# Changes to a minibinder against a bacterial winged helix-turn-helix protein

The target was a winged helix-turn-helix domain-containing protein from Bacteria.

Target sequence: LAATRVRRGGQPVHLTATEFKLLARLVRQAGQVVTHRALLTDVWGADHAEHTHYLRLYMSQLRAKLEAEPAEPHWLLTEPGIGYRLRAGEEPG

Starting binder sequence: MSLLLRRLIASPALLVVATLVIIVEENGGSTEEAMKEFYEVATKIEEGDLESAGKLTEKYYKKYEKYIDPNSKTGKLVIKLYKRAKREIKAA

Here is the predicted structure of the unmutated complex.
């Protein structure tokens, strides 16, 4: 079992604990915008509530792991100036 | 060896199992076990073994189906993601 945890040419893809917390926060309000402040507070604590560059970096990492096209995300959406949203609405048209 | 093409096909499957970890946590299940299962699927996707990734995704969706509330936002999301994942795997 442990010996079968073999690496091939690259690093295994996985979500860190922080990435799971970020995703969980978005999932629980799927379809609704979660503000930068809310995400930062809930994931990193109040001491980091003003550090939106942390959030941008972690959202970029999540997109790289979960989106087919990270540069044009389908599921993990930016609401400019406000926060982020996980798509949960109707199918595209 | 197009990583982009593999991610295009596998993206819904990866989101299914990530969402299942969250559902398990919400329902008091073993988050540690669910995280390992997520990593198994993620590893198969990274290796390009999309058939195994799809089979594991289906296995773990059914394993945790008891926790899925179709009236909750999280439950609706994972059901929609799973339908898409099945469709993509079937088309491959």
């Amino acid at each position: 079992l442990a010996a079968t945890r073999v690496r091939r040419g690259g690093q295994p893809v996985h979500l860190t604990a922080t990435e799971f917390k970020l995703l969980a926060r978005l999932v629980r309000q799927a379809g609704q915008v979660v503000t930068h402040r809310a995400l930062l507070t809930d994931v990193w604590g109040a001491d980091h509530a003003e550090h939106t560059h942390y959030l941008r970096l972690y959202m970029s990492q999540l997109r790289a792991k979960l989106e087919a096209e990270p540069a044009e995300p389908h599921w993990l959406l930016t609401e400019p100036g406000i926060g982020y949203r996980l798509r949960a609405g109707e199918e595209p048209g | 060896m197009s990583l982009l093409l593999r991610r295009l096909i596998a993206s819904p499957a990866l989101l299914v199992v990530a969402t299942l970890v969250i559902i398990v946590e919400e329902n008091g299940g073993s988050t540690e076990e669910a995280m390992k299962e997520f990593y198994e699927v993620a590893t198969k996707i990274e290796e390009g073994d999309l058939e195994s990734a799809g089979k594991l995704t289906e296995k773990y969706y059914k394993k945790y189906e008891k926790y899925i509330d179709p009236n909750s936002k999280t439950g609706k999301l994972v059901i929609k993601l799973y339908k898409r994942a099945k469709r993509e795997i079937k088309a491959a």

All structures and binding outcomes described here were computed, not measured.

## 1. S11T/K80R

Once S11T/K80R was introduced, the predicted interaction strengthened, and the variant became the current lead. In binder helix 1, Ser11 had only grazed the target, whereas Thr11 hydrogen-bonded to the backbone of target Leu66 and packed against target Leu66 and Trp75. In helix 4, Arg80 kept contact with target Glu91 but lost the lysine's salt bridge. Threonine's extra methyl group plausibly suited its hydrophobic neighbours, although neither change was tested alone.

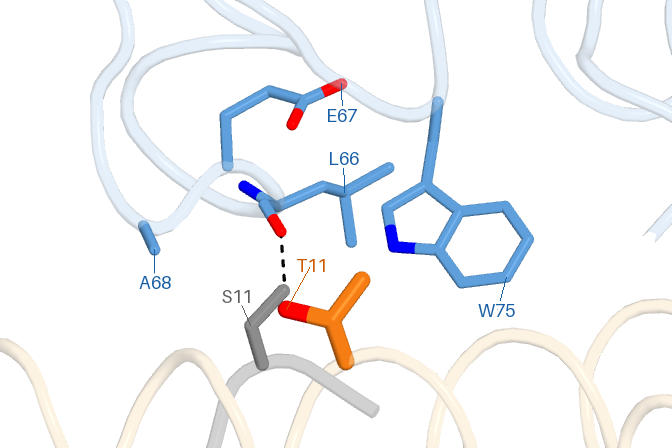
S11T, with the old side chain in gray, the new one in orange, and target Leu66, Glu67, Ala68 and Trp75 in blue. Here and below, any dashes link polar atoms that lie close in one sampled model; the discussion ignores those that don't recur across predictions.

## 2. R7M/L15E/A42V

With R7M/L15E/A42V, affinity was expected to decrease sharply, and no reliable binding arrangement emerged. Binder Arg7 had hydrogen-bonded to the backbone of target Ala64, Leu15 had rested against target Leu23 and Trp75, and Ala42 had lacked a stable contact. Placing a carboxylate in leucine's hydrophobic surroundings was perhaps the costliest change.

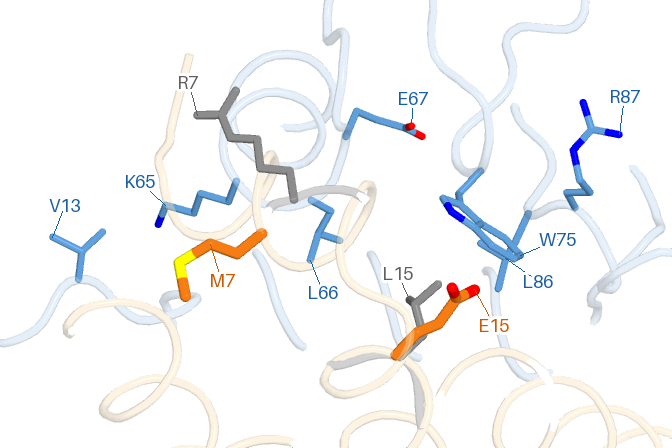
R7M/L15E, overlaid on the earlier pose, near target Leu66, Glu67 and Trp75.

## 3. S30D/Y39E

In the S30D/Y39E variant, modelled recognition of the target was about the same, and the current lead was kept. Binder loop position 30 made no lasting contact in either form. In helix 2, Tyr39 had packed against target His14 and hydrogen-bonded to the backbone of target Leu15. Glu39 kept the packing but bonded to the histidine instead, and the binder shifted. One polar contact may simply have replaced another.

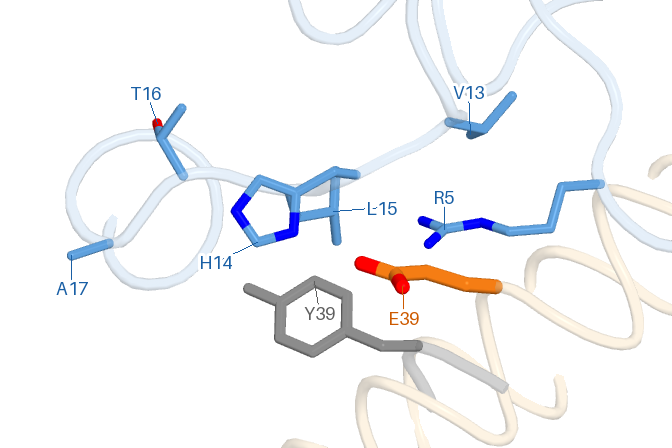
Y39E beside target Val13, His14 and Leu15.

## 4. L4S/L15A/K73P

The L4S/L15A/K73P variant was assessed next, and its predicted binding was far weaker than that of the current lead. It could not be placed on the target with confidence. Binder Leu4 had touched target Ala68, Leu15 had met target Leu23 and Trp75, and Lys73 had hydrogen-bonded to target Gln32. Shortening both leucines removed hydrophobic surface, while proline may have disturbed helix 4.

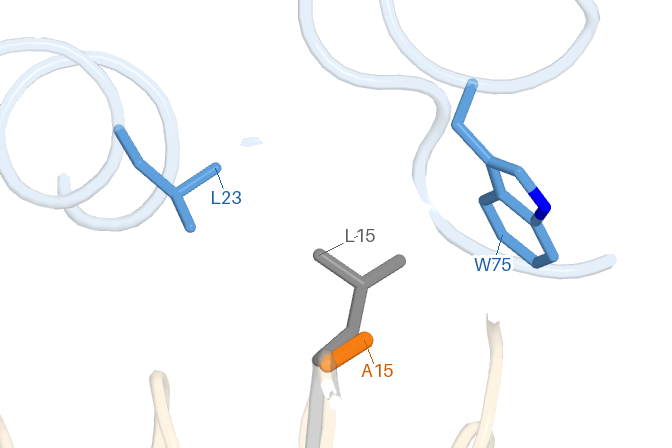
L15A, overlaid on the earlier pose, with target Leu23 and Trp75.

## 5. P12S/V17L/Y39E

Taken together, P12S/V17L/Y39E appeared to favor binding in the predictions, and all three changes were carried forward. Binder Glu39 again hydrogen-bonded to target His14, replacing tyrosine's backbone bond, while Ser12 and Leu17 made no stable target contact. Elsewhere, binder Thr11 gained a bond to the backbone of target Ala68, and Ile22 reached target Phe20. Since Y39E had brought no gain alongside S30D, the helix 1 changes may have helped indirectly.

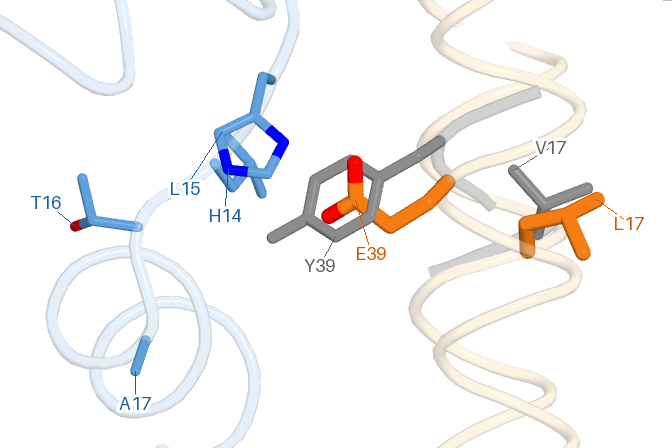
Y39E and V17L, shown with target His14, Leu15, Thr16 and Ala17.

## 6. I22D/L77R

When I22D/L77R was put into the binder, predicted affinity fell steeply, leaving no dependable model of the complex. Binder Ile22 had covered target Phe20, Ala24 and Val27, and Leu77 had lain against target Val27 and Ala88. Both changes brought charge to a nonpolar patch, where shedding water would probably have been costly.

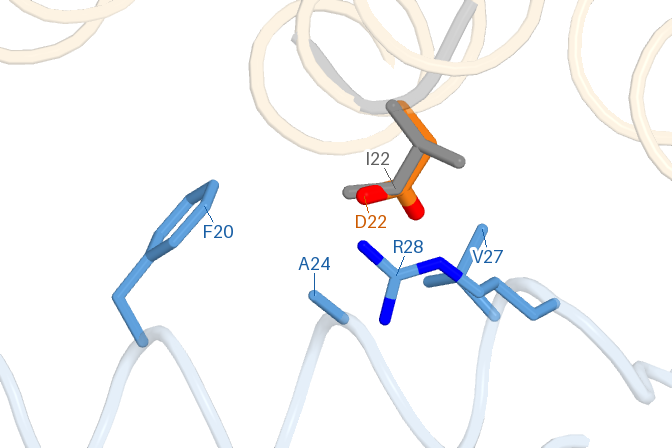
I22D, overlaid on the earlier pose, facing target Phe20, Ala24, Val27 and Arg28.

## 7. E25N/I45M/R80E

Once E25N/I45M/R80E was introduced, the modelled interaction weakened. Neutral Asn25 in the binder lost glutamate's salt bridge to target Arg28. Glu80 gave up arginine's hydrogen bond to the backbone of target Ala88 and only brushed target Gly89. Binder position 45 was marginal before and after, so the lost polar links offered the likelier explanation.

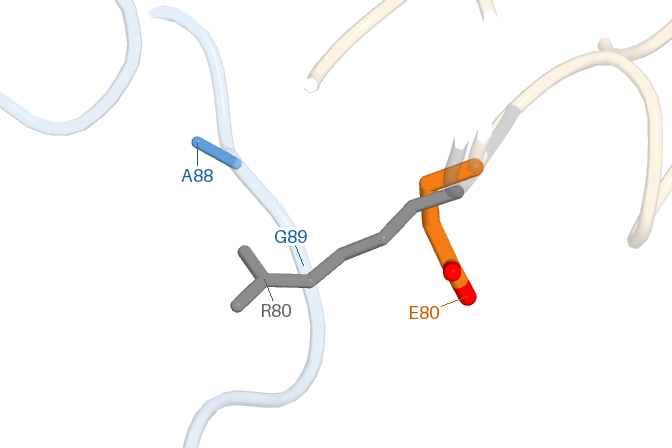
R80E next to target Ala88 and Gly89.

## 8. I45F/R80A/L81R

With I45F/R80A/L81R, affinity was expected to decrease greatly. Binder Phe45 found no lasting partner, and Ala80 lost the bond to target Ala88. Arg81 stayed against target Trp75, as leucine had, and added a hydrogen bond to the backbone of target Arg87. That bond may not have repaid the cost of partly burying a charge, though the changes could not be judged separately.

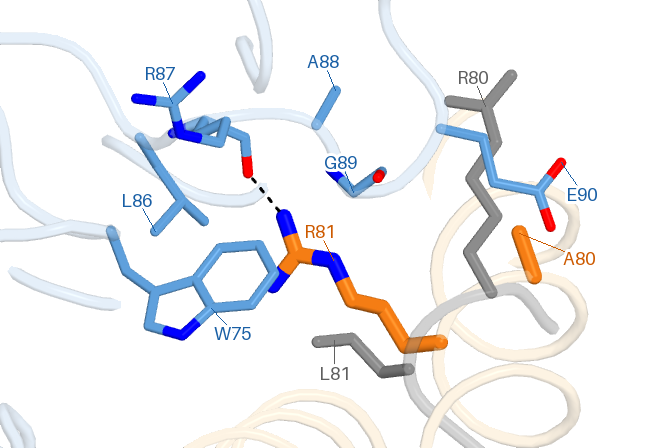
L81R and R80A near target Trp75, Arg87, Ala88 and Gly89.

## 9. A13L

In the A13L variant, predicted recognition of the target was better, and it became the current lead. Neither alanine nor leucine at this position in binder helix 1 touched the target consistently, so the contacts did not explain the gain. Better packing within the binder was one possibility.

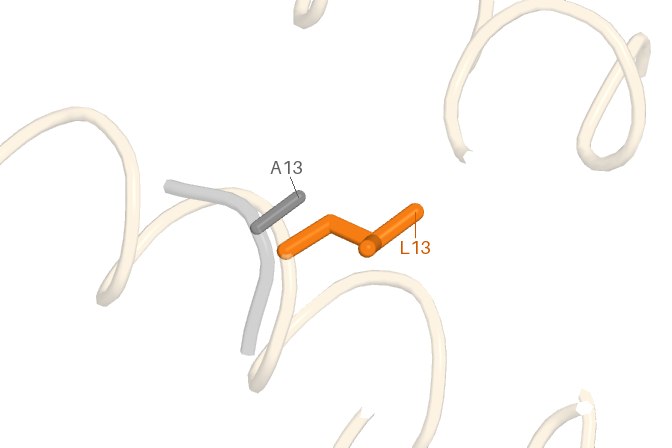
A13L, with no target residue close enough to be drawn.

## 10. I22L

The I22L variant was assessed, and its computed binding was weaker than that of the current lead. Binder Leu22 still met target Ala24, Val27 and Arg28, but no longer reached Phe20. Other contacts rearranged, with binder Thr11 gaining target Trp75 but losing its bond to target Ala68. Because leucine and isoleucine differ only in branching, this single change suggested that the site was sensitive to shape as well as hydrophobicity.

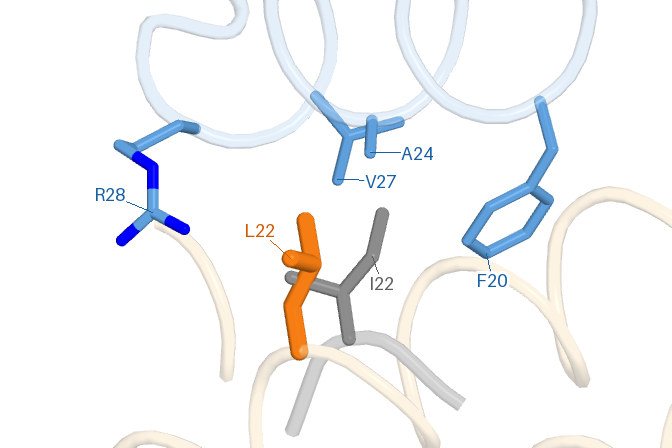
I22L with target Phe20, Ala24, Val27 and Arg28.

## 11. L4R/R80W/R87K

Taken as a set, L4R/R80W/R87K appeared to disfavor predicted binding strongly. Binder Arg4 turned a packing contact with target Glu69 into a salt bridge, and Trp80 lay against target Trp75, Gly89 and Glu90. However, the backbone bonds from binder Arg80 to target Gly89 and from binder Thr11 to target Ala68 disappeared, and Lys87 lost arginine's contact with target Gly93. These exchanges did not clearly account for so large a decline.

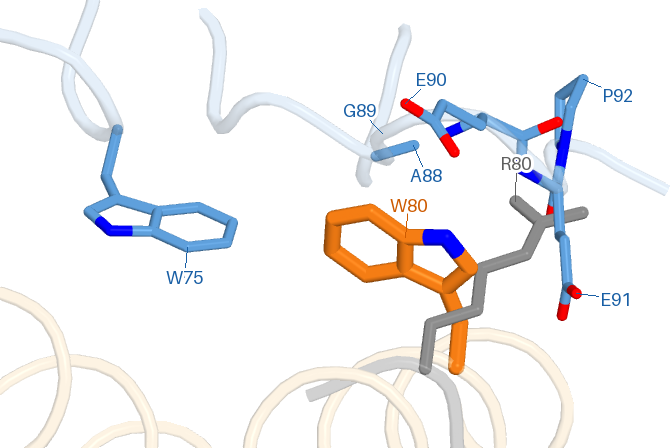
R80W among target Trp75, Gly89 and Glu90.

## 12. T11I/L15A

When T11I/L15A was put into the binder, computed affinity fell sharply, and the binding geometry became uncertain. Isoleucine lacked the hydroxyl that had suited binder Thr11 to bonding with the backbone of target Leu66 and Ala68. Alanine was probably too short to replace binder Leu15 against target Trp75. Either loss could have loosened helix 1 from the target.

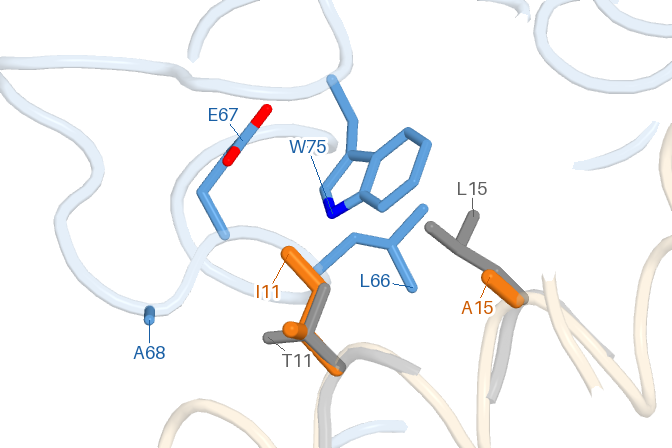
T11I/L15A, overlaid on the earlier pose, with target Leu66, Ala68 and Trp75.

## 13. E39Q/R80L

Once E39Q/R80L was introduced, the predicted interaction persisted essentially unaltered, and the changes were not retained. Binder Gln39 preserved the hydrogen bond to target His14, suggesting that a negative charge was unnecessary there. Leu80 traded arginine's backbone bond for packing against target Trp75 and Gly89, so that bond also seemed replaceable.

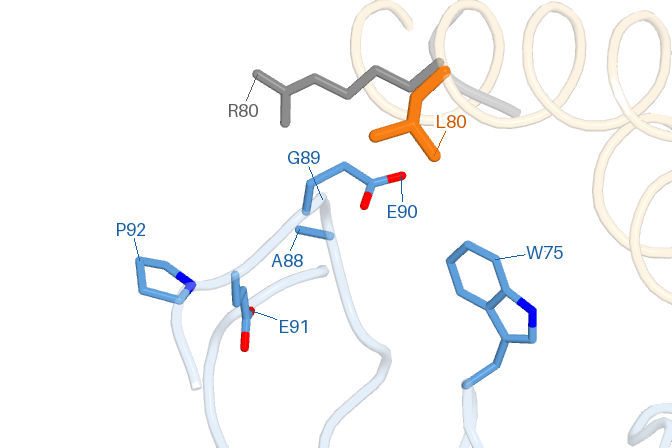
R80L near target Trp75, Ala88 and Gly89.

## 14. T11I/L15G/E47L

With T11I/L15G/E47L, affinity was expected to decrease steeply, and no trustworthy complex was obtained. Binder Glu47 had made no stable contact, which pointed toward the other changes. The hydroxyl of binder Thr11 was again removed, while Gly15 offered target Trp75 no side chain and may have destabilized helix 1.

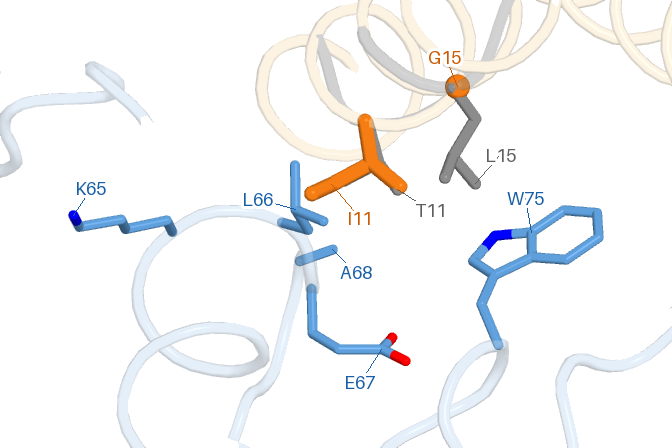
T11I/L15G, overlaid on the earlier pose, beside target Leu66, Ala68 and Trp75.

## 15. R7E/E26D/E46Y

In the R7E/E26D/E46Y variant, modelled recognition was better, making it the current lead. Binder Glu7 gave up arginine's bond to the backbone of target Ala68 but engaged target Arg8 through a salt bridge and a backbone hydrogen bond. Asp26 formed a salt bridge with target Arg28, which the glutamate had scarcely reached. Tyr46 lost a backbone bond to target Val13 but spread across target Gly10, Gln11 and Pro12. Charge pairing and aromatic packing may both have contributed.

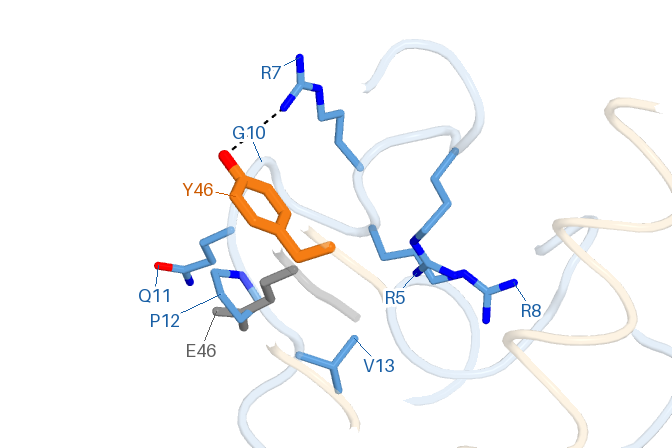
E46Y alongside target Gly10, Gln11, Pro12 and Val13.

## 16. E7D/T43I/I45V

On assessment, the E7D/T43I/I45V variant had far weaker predicted binding than the current lead. Binder Asp7 retained glutamate's links to target Arg8 and Ala68, Ile43 made firmer contact with target Pro12, and Val45 grazed target Val6. The contacts left the decline unexplained, although a shorter acid or altered packing of helix 2 might have imposed strain.

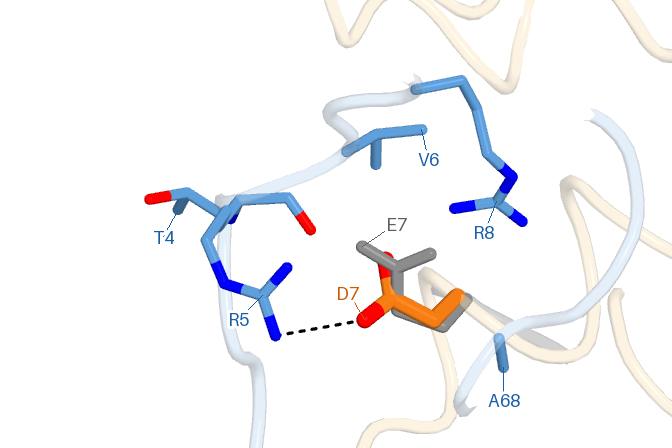
E7D with target Val6, Arg8 and Ala68.

## 17. Y46L/L81F

Taken as a pair, Y46L/L81F appeared to disfavor modelled binding strongly. Binder Leu46 left the target loop around Pro12 for target Leu66, and Phe81 lost leucine's contact with target Trp75. The binder shifted, and its Glu7 parted from target Arg8. Both replacements were hydrophobic, so a mismatch of shape was a plausible cause.

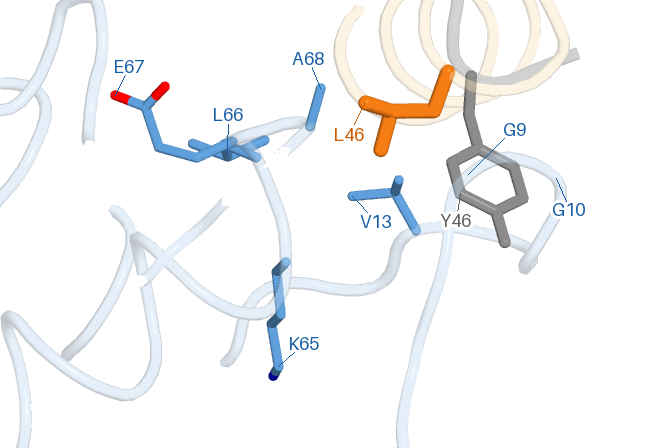
Y46L, with the old binder overlaid on the new pose, near target Gly10, Val13 and Leu66.

## 18. F38G/L77A

When F38G/L77A was put into the binder, expected affinity fell greatly, and no convincing placement remained. Binder Phe38 had covered target Val13 and Leu15, while Leu77 had met target Val27 and Ala88. The changes stripped hydrophobic bulk from helices 2 and 4, possibly harming the fold as well as the interface.

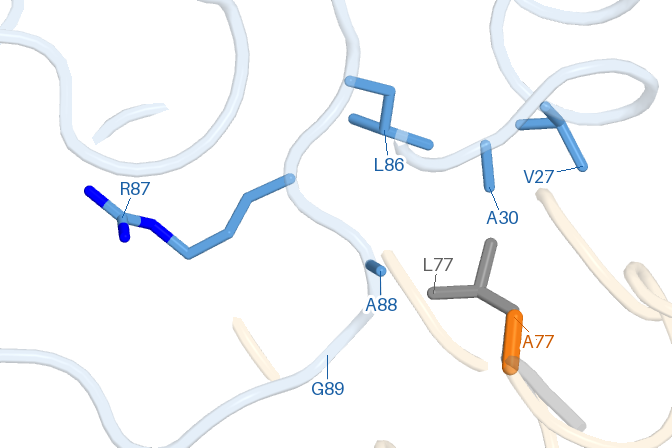
L77A, overlaid on the earlier pose, with target Val27, Ala30 and Ala88.

## 19. D26E/F38Y/R84K

Once D26E/F38Y/R84K was introduced, the predicted interaction weakened. Binder Glu26 kept the salt bridge to target Arg28, and Lys84 remained against target Trp75. Tyr38 still touched target Leu15 but exchanged packing against target Val13 for a bond to its backbone. Burying the hydroxyl may have cost more than that bond returned, though its effect was not isolated.

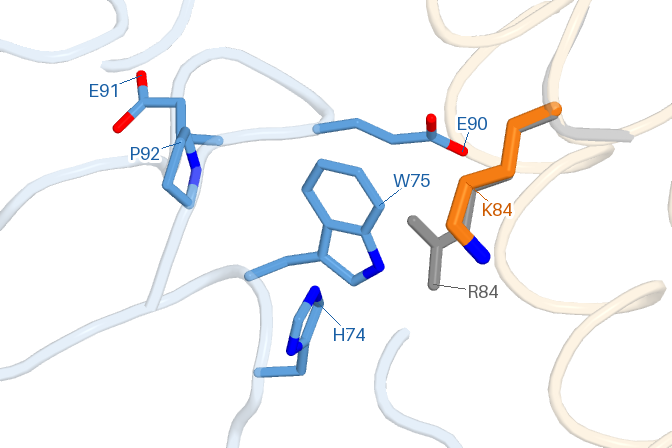
R84K beside target His74, Trp75 and Glu90.

## The resulting design and the target's preferences

The best design arose in trial 15 and was predicted to bind far better than the starting binder. It carried R7E/S11T/P12S/A13L/V17L/E26D/Y39E/E46Y/K80R.

Final binder sequence: MSLLLRELIATSLLLVLATLVIIVEDNGGSTEEAMKEFEEVATKIYEGDLESAGKLTEKYYKKYEKYIDPNSKTGKLVIRLYKRAKREIKAA

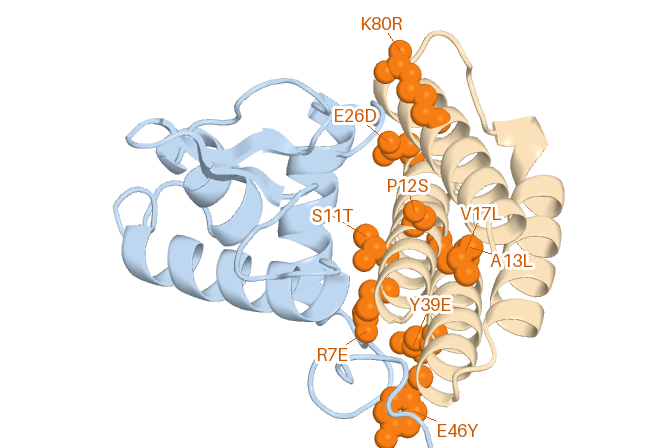
The whole final complex, with the target in pale blue, the binder in pale orange, and side chains that differ from the start as orange spheres.

The predictions favored a closely fitted hydrophobic centre. Binder Ile22 lay against target Phe20, Ala24 and Val27, binder Leu15 and Leu81 against target Trp75, binder Phe38 against target Val13 and Leu15, and binder Leu77 against target Val27. Of these preferences, only isoleucine over leucine at position 22 was tested alone.

Around that centre, the favored design used Thr11 to bond with the backbone of target Leu66 and Ala68, Glu7 to pair with target Arg8, and Glu25 and Asp26 to pair with target Arg28. Its Tyr46 covered the target loop at Pro12, and its Leu13 helped without direct contact. Binder position 39 accepted glutamate or glutamine opposite target His14, and position 80 accepted arginine or leucine.

The predictions argued against charging or truncating the central hydrophobic residues, removing the hydroxyl at binder position 11, and assuming that a chemically similar side chain would fit equally well.